# Side-chain swaps in a minibinder for a bacterial acyl-CoA thioesterase

The target is a bacterial acyl-CoA thioesterase: MTELMLPNDANTLGNVLGGKVLHLVDIAAALAAHRHCRRQVVTASMDRVDFHHPVKIGQVMTLRASVNFVSRTSMEVGVKVLAENLMTGETRHTASAYATFVALDDLGHPTPVPPLEPVTDDDRRRMEEGQARRELRMAEIRRKKDRQSGSGRTESAR

The starting minibinder is: SNPLERKIEEYKEMVREMPGITERQRRIKIEFYDGFEEWAREKGYRNPEELEFAFWQYVREKQREEEKANQ

Structure prediction before any mutation:
């Protein structure tokens, strides 16, 4: 997915707004999830997007989304955000983001997703890292829930 | 609306702006979030930090309901 950054996408310093980037990340991630499962998807979570470098007006943003791993009805999608200077051809990796989706059938119920077959070592690494991110996120949510409720514990379904 | 419901509305807005889907497909997604929002309100979820936890609980309930209907 490729977008040209326009003046309305940026602040007065010419830096593209983080909200614009997050919006494009969600679209790119949802499309990748949809292509994997050929089902409608709903967002379960979106990780905070951290910018390594600012994106400027007139740069071309390229978003590369790929499904990192799947569970029974869910997927994690990683999105790499690249910014290209059209005058020099220089491209920078400006952000990474991760989103989790649940697949829905035609009646709006969670439905199984196709398995993911890793082909390369990078595929296996992304799969392992995605699983680790999920486990860390679920543990953190459980700890916060326990503090708020005192002694209650609950586990998320997959 | 509470802070959790405002976060759910953000997801609905992203669905409303999603390109490349039919109006039927868009309706399925919006109705899913509408059902989740109502369920979360009834369960007493208000904190946006609980959003993902509540979401997975809702998904689990929808799955259990489907399993019972198939028996």
């Amino acid at each position: 997915m490729t977008e040209l950054m326009l003046p309305n996408d940026a602040n007065t310093l010419g830096n593209v707004l983080g909200g614009k980037v997050l919006h494009l990340v969600d679209i790119a991630a949802a499309l990748a999830a949809h292509r994997h499962c050929r089902r409608q998807v709903v967002t379960a979570s979106m990780d905070r997007v951290d910018f390594h470098h600012p994106v400027k007006i007139g740069q071309v943003m390229t978003l590369r989304a790929s499904v990192n791993f799947v569970s029974r009805t869910s997927m994690e999608v990683g999105v790499k955000v690249l910014a290209e200077n059209l005058m020099t051809g220089e491209t920078r990796h400006t952000a990474s983001a991760y989103a989790t989706f649940v697949a829905l059938d035609d009646l709006g119920h969670p439905t199984p997703v196709p398995p993911l077959e890793p082909v390369t070592d990078d595929d296996r690494r992304r799969m392992e890292e995605g699983q680790a991110r999920r486990e860390l996120r679920m543990a953190e949510i459980r700890r916060k829930k326990d503090r708020q409720s005192g002694s209650g514990r609950t586990e998320s379904a997959r | 609306s509470n802070p959790l419901e405002r976060k759910i509305e953000e997801y609905k807005e992203m669905v409303r702006e999603m390109p490349g889907i039919t109006e039927r497909q868009r309706r399925i997604k919006i109705e899913f979030y509408d059902g989740f929002e109502e369920w979360a309100r009834e369960k007493g979820y208000r904190n946006p930090e609980e959003l993902e936890f509540a979401f997975w609980q809702y998904v689990r309930e929808k799955q259990r309901e489907e399993e019972k209907a198939n028996q």

All structures and binding outcomes here are computer predictions, and none has been measured.

1. Is Glu17→Gln an upgrade? Glu17, in the binder's first helix, hydrogen-bonds to the target's His23 and rests against it. The prediction is more of a sidegrade, so the starting design stays. Gln17 only grazes His23, and the binder's Phe55 loses contact with the target's Val42. The hydrogen bond to His23 seems to contribute little.

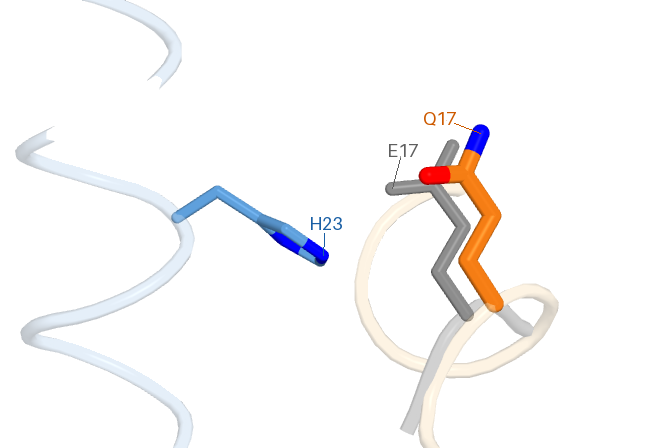
Glu17→Gln beside the target's His23, with the old side chain gray, the new one orange and target residues blue. These views use one predicted model apiece and draw its polar contacts as dashes; some don't hold up in repeat predictions, and the text doesn't count them.

2. Does Lys62→Arg cost us any binding? Lys62, in the binder's third helix, lies against Pro110 in a target loop. Predicted binding holds, but without a gain the swap is not kept. Arg62 stays on Pro110 and adds a hydrogen bond to the backbone of the target's Gly108. Both side chains are long and positively charged, and they appear interchangeable here.

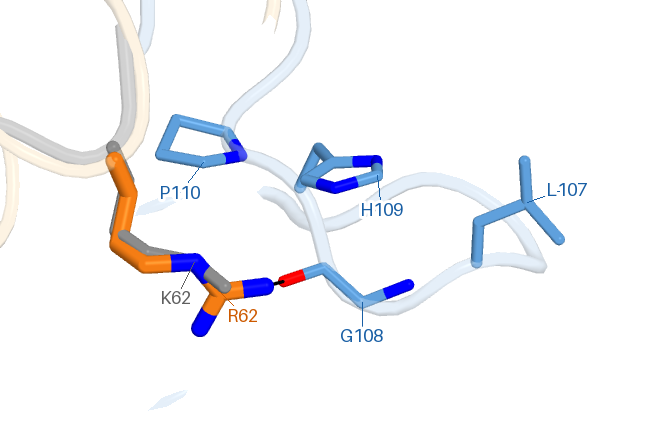
Lys62→Arg next to the target's Gly108, His109 and Pro110.

3. Does Met14→Phe leave binding unchanged? Met14, in the binder's first helix, sits against the target's Asp26. Yes, predicted binding is about the same, and Met14 stays. The ring reaches both Asp26 and the target's Ile27, but the binder's Met18 comes off Ile27. One hydrophobic contact may simply replace another.

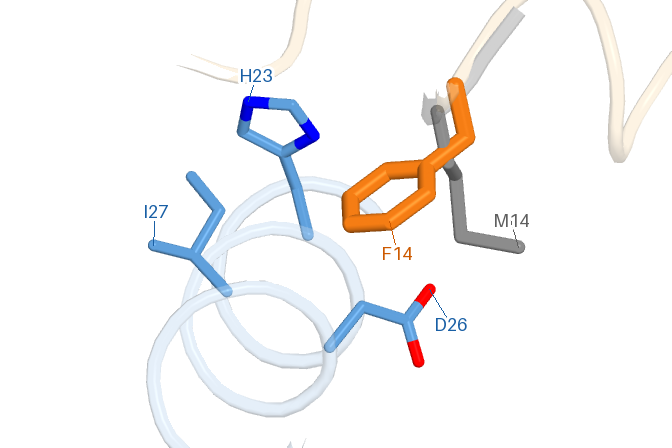
Met14→Phe with the target's His23, Asp26 and Ile27.

4. What is the expected affinity change for Phe55→Met together with Gln63→Glu? Both are in the binder's third helix. Phe55 covers the target's strand residues Val42, Thr43, Ala44 and Val102, while Gln63 hydrogen-bonds to the target's Thr73 and touches Pro110. An increase is predicted, and this candidate becomes the best design so far.

Met55 keeps Ala44 and Val102, and Glu63 forms a salt bridge with the target's Arg72. Elsewhere, the binder's Tyr11 gains a hydrogen bond to the backbone of Met46, its Glu49 pairs with Lys144, and its Leu51 settles on Ala44, though its Glu52 and Trp56 give up some packing. Flexible methionine may let the helix seat differently, and the new charge pair may help, but neither swap can be credited alone.

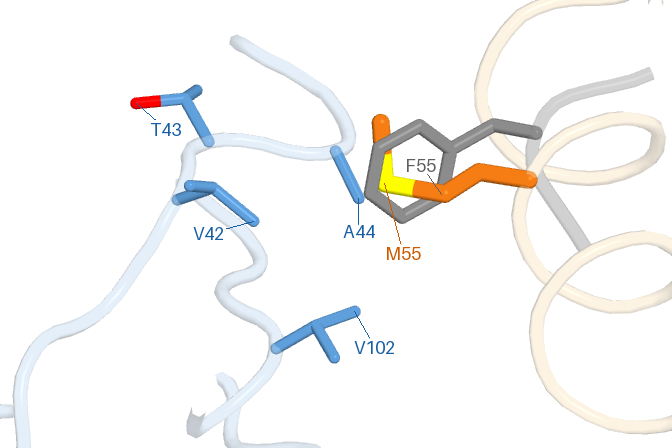
Phe55→Met, one of the two swaps, over the target's Val42, Thr43, Ala44 and Val102.

5. Is Leu51→Ile an upgrade? Leu51, in the binder's third helix, now rests on the target's Ala44. No, it is a predicted downgrade and is dropped. Ile51 hardly reaches Ala44, and the binder's Lys29 loses a hydrogen bond to the target's Gln40. Isoleucine is the same size as leucine but branches closer to the backbone, which probably suits this spot less well.

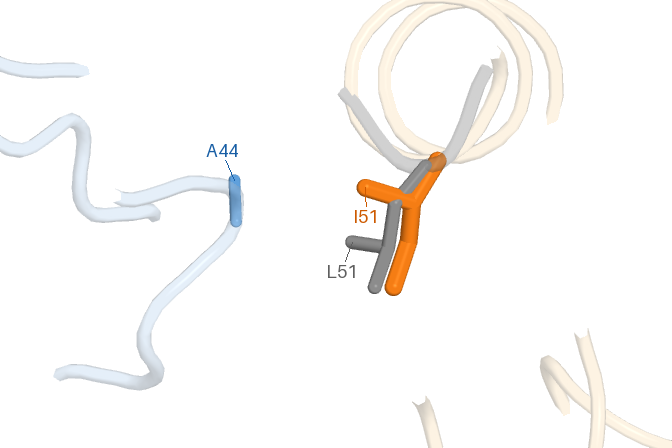
Leu51→Ile beside the target's Ala44.

6. Does Glu52→Ala cost us any binding? From the binder's third helix, Glu52 lies against the target's Ala44, Ser45, Thr100 and Met138, hydrogen-bonds to Ser45 and forms a salt bridge with Arg137. Yes, a great deal of predicted binding is lost, so Glu52 stays. Ala52 only brushes Ser45, and the salt bridge between the binder's Glu50 and the target's Lys145 also goes. A methyl group presumably cannot replace glutamate's reach or its polar bonds.

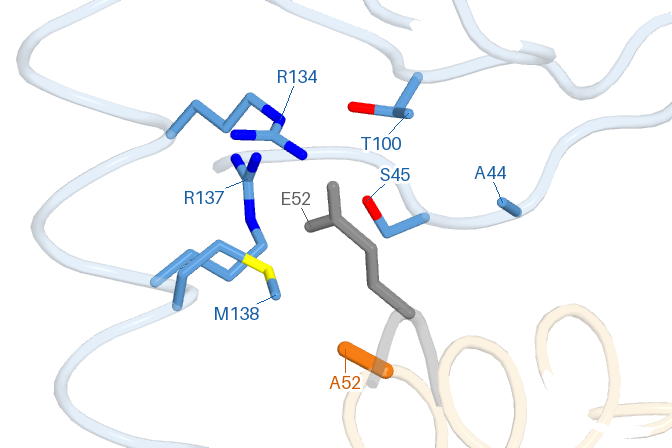
Glu52→Ala among the target's Ala44, Ser45, Thr100, Arg137 and Met138.

7. Do Phe32→Ala and Glu63→Ser together leave binding unchanged? Phe32, in the binder's second helix, sits on the target's Val42 and Leu104, and Glu63 pairs with the target's Arg72. No, predicted binding falls sharply, and the pair is discarded. The candidate has no reliably modelled position on the target, so its contacts cannot be read. It removes both a hydrophobic ring and a charge partner, and either loss could be responsible.

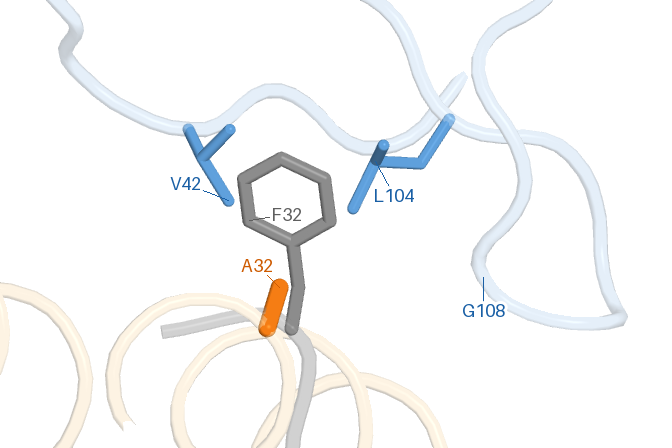
Phe32→Ala near the target's Val42, Leu104 and Gly108, with the candidate overlaid on the earlier design's pose.

8. What is the expected affinity change for Tyr45→Phe? Tyr45, in a binder loop, just skims the target's Lys145. There is none to speak of, and the swap is not adopted. Phe45 makes no consistent contact with the target, suggesting that the tyrosine's hydroxyl does little for the interface.

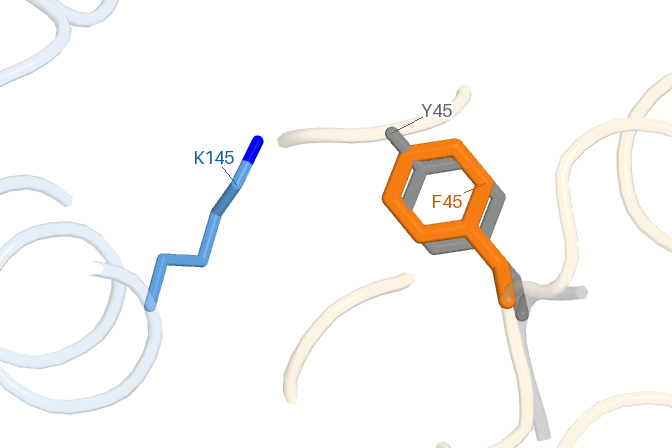
Tyr45→Phe near the target's Lys145.

9. Is Phe32→Asn with Lys62→Thr an upgrade? The binder's Phe32 covers the target's Val42 and Leu104, and its Lys62 leans on Pro110. No, the pair is a large predicted downgrade and is rejected. Again the binder finds no convincing placement. Small, polar asparagine is a poor match for a hydrophobic patch, and Phe32 is the loss shared with candidate 7. That points toward the ring, though each candidate also carries another swap.

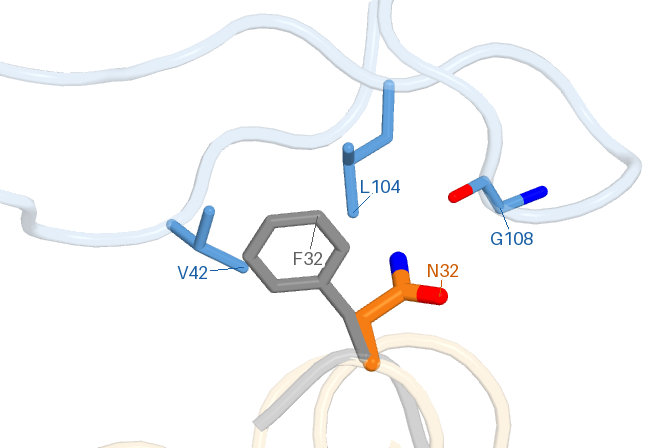
Phe32→Asn near the target's Val42, Leu104 and Gly108, with the candidate superimposed on the earlier design's pose.

10. Does Glu66→Tyr cost us any binding? Glu66, late in the binder's third helix, sits near the target's Asp105, which is also negatively charged. Yes, predicted binding drops, and Glu66 stays. Tyr66 finds no lasting partner on the target, although the binder's Glu63 gains a hydrogen bond to Thr73. Removing a like-charge pairing would ordinarily help, so the contacts leave this result unexplained.

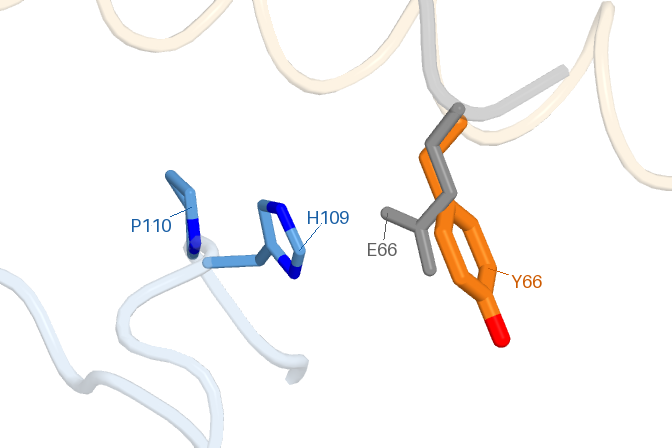
Glu66→Tyr near the target's His109 and Pro110.

11. Does Glu52→Arg leave binding unchanged? The binder's Glu52 bonds with the target's Ser45 and Arg137 while nestling against Ala44, Thr100 and Met138. No, predicted binding goes down, and the swap is set aside. Arg52 touches Ser45 and Arg137 and forms a salt bridge with the target's Asp47, but it puts a positive charge beside Arg137. Its length and new partner may explain why it does less harm than alanine. The site still appears to prefer an acid.

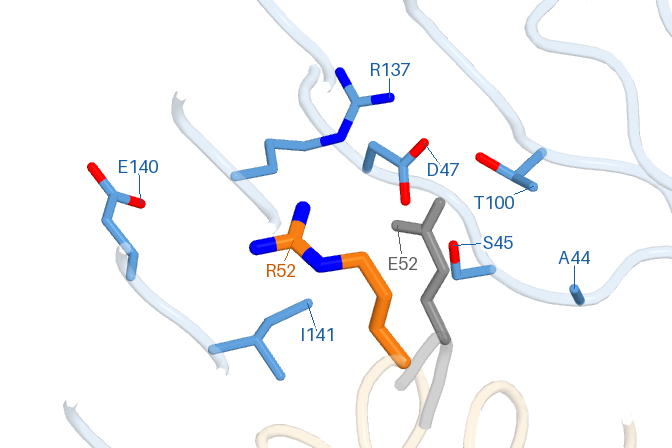
Glu52→Arg among the target's Ser45, Asp47, Thr100 and Arg137.

12. What is the expected affinity change for Glu17→Gln, now that the binder carries Met55 and Glu63? In this background, Glu17 only grazes the target's His23. An increase is predicted, making this the best design so far. Gln17 touches His23 just as lightly, and the binder's Phe53 loses contact with the target's Lys145, so the contacts do not account for the gain. The same swap was neutral in candidate 1, which suggests that its effect depends on the rest of the binder.

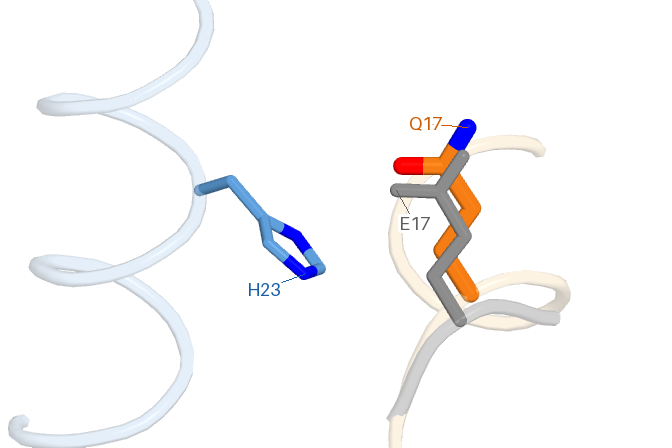
Glu17→Gln beside the target's His23.

13. Is Met14→Ile an upgrade? The binder's Met14 still rests on the target's Asp26. No, it is a predicted downgrade, and methionine stays. Ile14 touches both His23 and Asp26, while the binder's Met18 slips off the target's Ile27. Phe14 caused the same slip without a penalty, but it reached Ile27 itself. Isoleucine does not, which may be the difference.

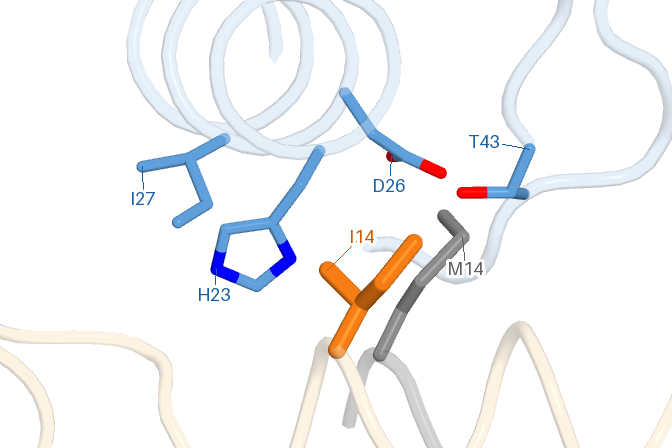
Met14→Ile with the target's His23, Asp26, Ile27 and Thr43.

14. Does Gln17→Phe cost us any binding? The binder's Gln17 makes only glancing contact with the target's His23. Yes, the predicted loss is large, so Gln17 stays. Phe17 has no stable target contact, and the binder's Met18 again leaves Ile27, though its Glu52 gains a hydrogen bond to Ser45. A hydrophobic ring with nothing to cover may suit this edge poorly, but the contacts do not explain so steep a fall.

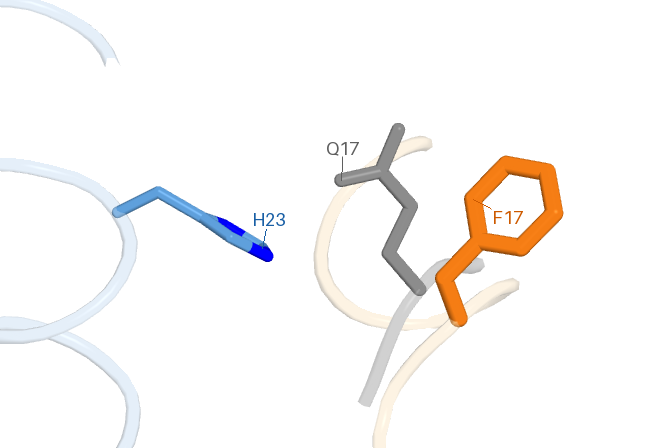
Gln17→Phe beside the target's His23.

15. Does Trp56→Phe leave binding unchanged? Trp56, in the binder's third helix, was well packed in the starting design but now only brushes the target's Arg134. No, predicted binding goes up, and this becomes the best design so far. Phe56 fits against the target's Ser74, Thr100, Arg134 and Met138, and the binder's Glu52 gains hydrogen bonds to Ser45 and Thr100. The smaller ring probably sits more easily between the target's strands and helix, letting Glu52 settle too.

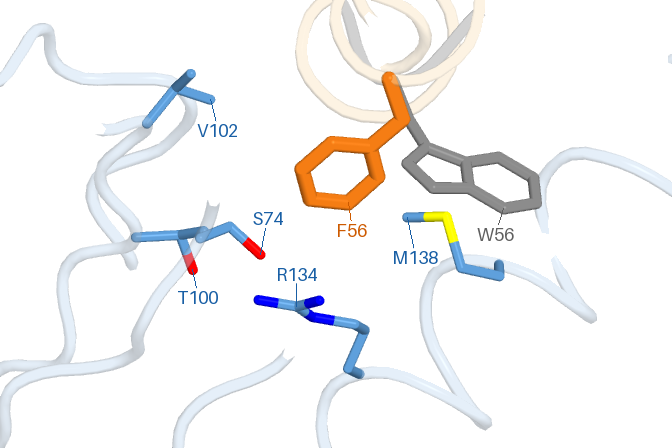
Trp56→Phe among the target's Ser74, Thr100, Arg134 and Met138.

16. What is the expected affinity change for Val59→Trp? Val59, in the binder's third helix, tucks against the target's Val102 and Pro110. A large decrease is predicted, so valine stays. Trp59 keeps Pro110 and hydrogen-bonds to the target's Thr73, but leaves Val102. The binder's Glu52 loses its hydrogen bonds to Ser45 and Thr100, and its Phe53 comes off Arg142. The bulky ring likely nudges the helix out of place.

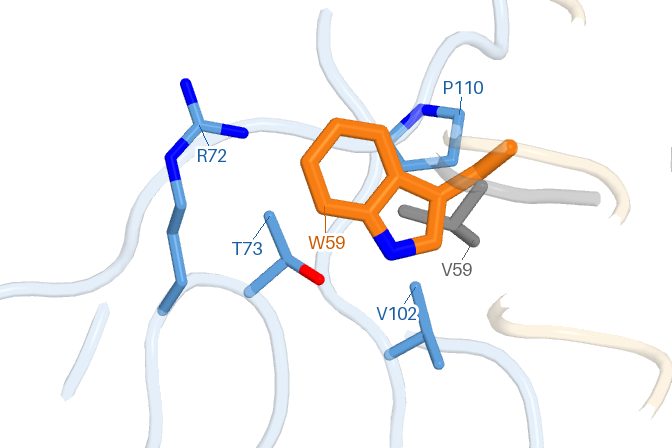
Val59→Trp among the target's Arg72, Thr73, Val102 and Pro110.

The best design overall is candidate 15, which carries Glu17→Gln, Phe55→Met, Trp56→Phe and Gln63→Glu. It has a confidently modelled interface and is predicted to bind far better than the starting design.

Its sequence is: SNPLERKIEEYKEMVRQMPGITERQRRIKIEFYDGFEEWAREKGYRNPEELEFAMFQYVREKEREEEKANQ

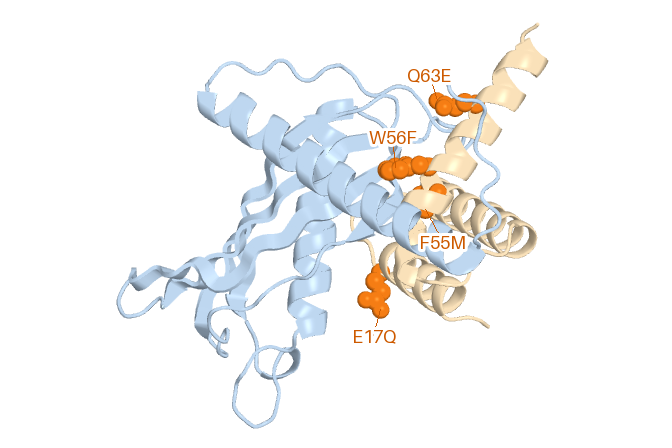
The whole final complex, with the target pale blue, the binder pale orange and side chains that differ from the start as orange spheres.

So what does this target want? The predictions favor a binder whose third helix fits closely against the target's strands and neighboring helix. Glu52 is central, pairing with the target's Arg137 and hydrogen-bonding to Ser45 and Thr100. Around it, the favored side chains are hydrophobic and sized to fit: Leu51 on the target's Ala44, Phe56 by Thr100 and Met138, and compact Val59 against Val102 and Pro110. Met55 over Ala44 and Val102 and Glu63 facing Arg72 are favored as a pair.

On the binder's second helix, Phe32 over the target's Val42 and Leu104 looks worth keeping, though it was never changed alone. At the edges, the predictions favor polar Gln17 and tolerate Phe14, Phe45 and Arg62. They argue against shrinking Glu52 or reversing its charge, against isoleucine at binder positions 14 and 51, and against aromatic rings at 17, 59 and 66.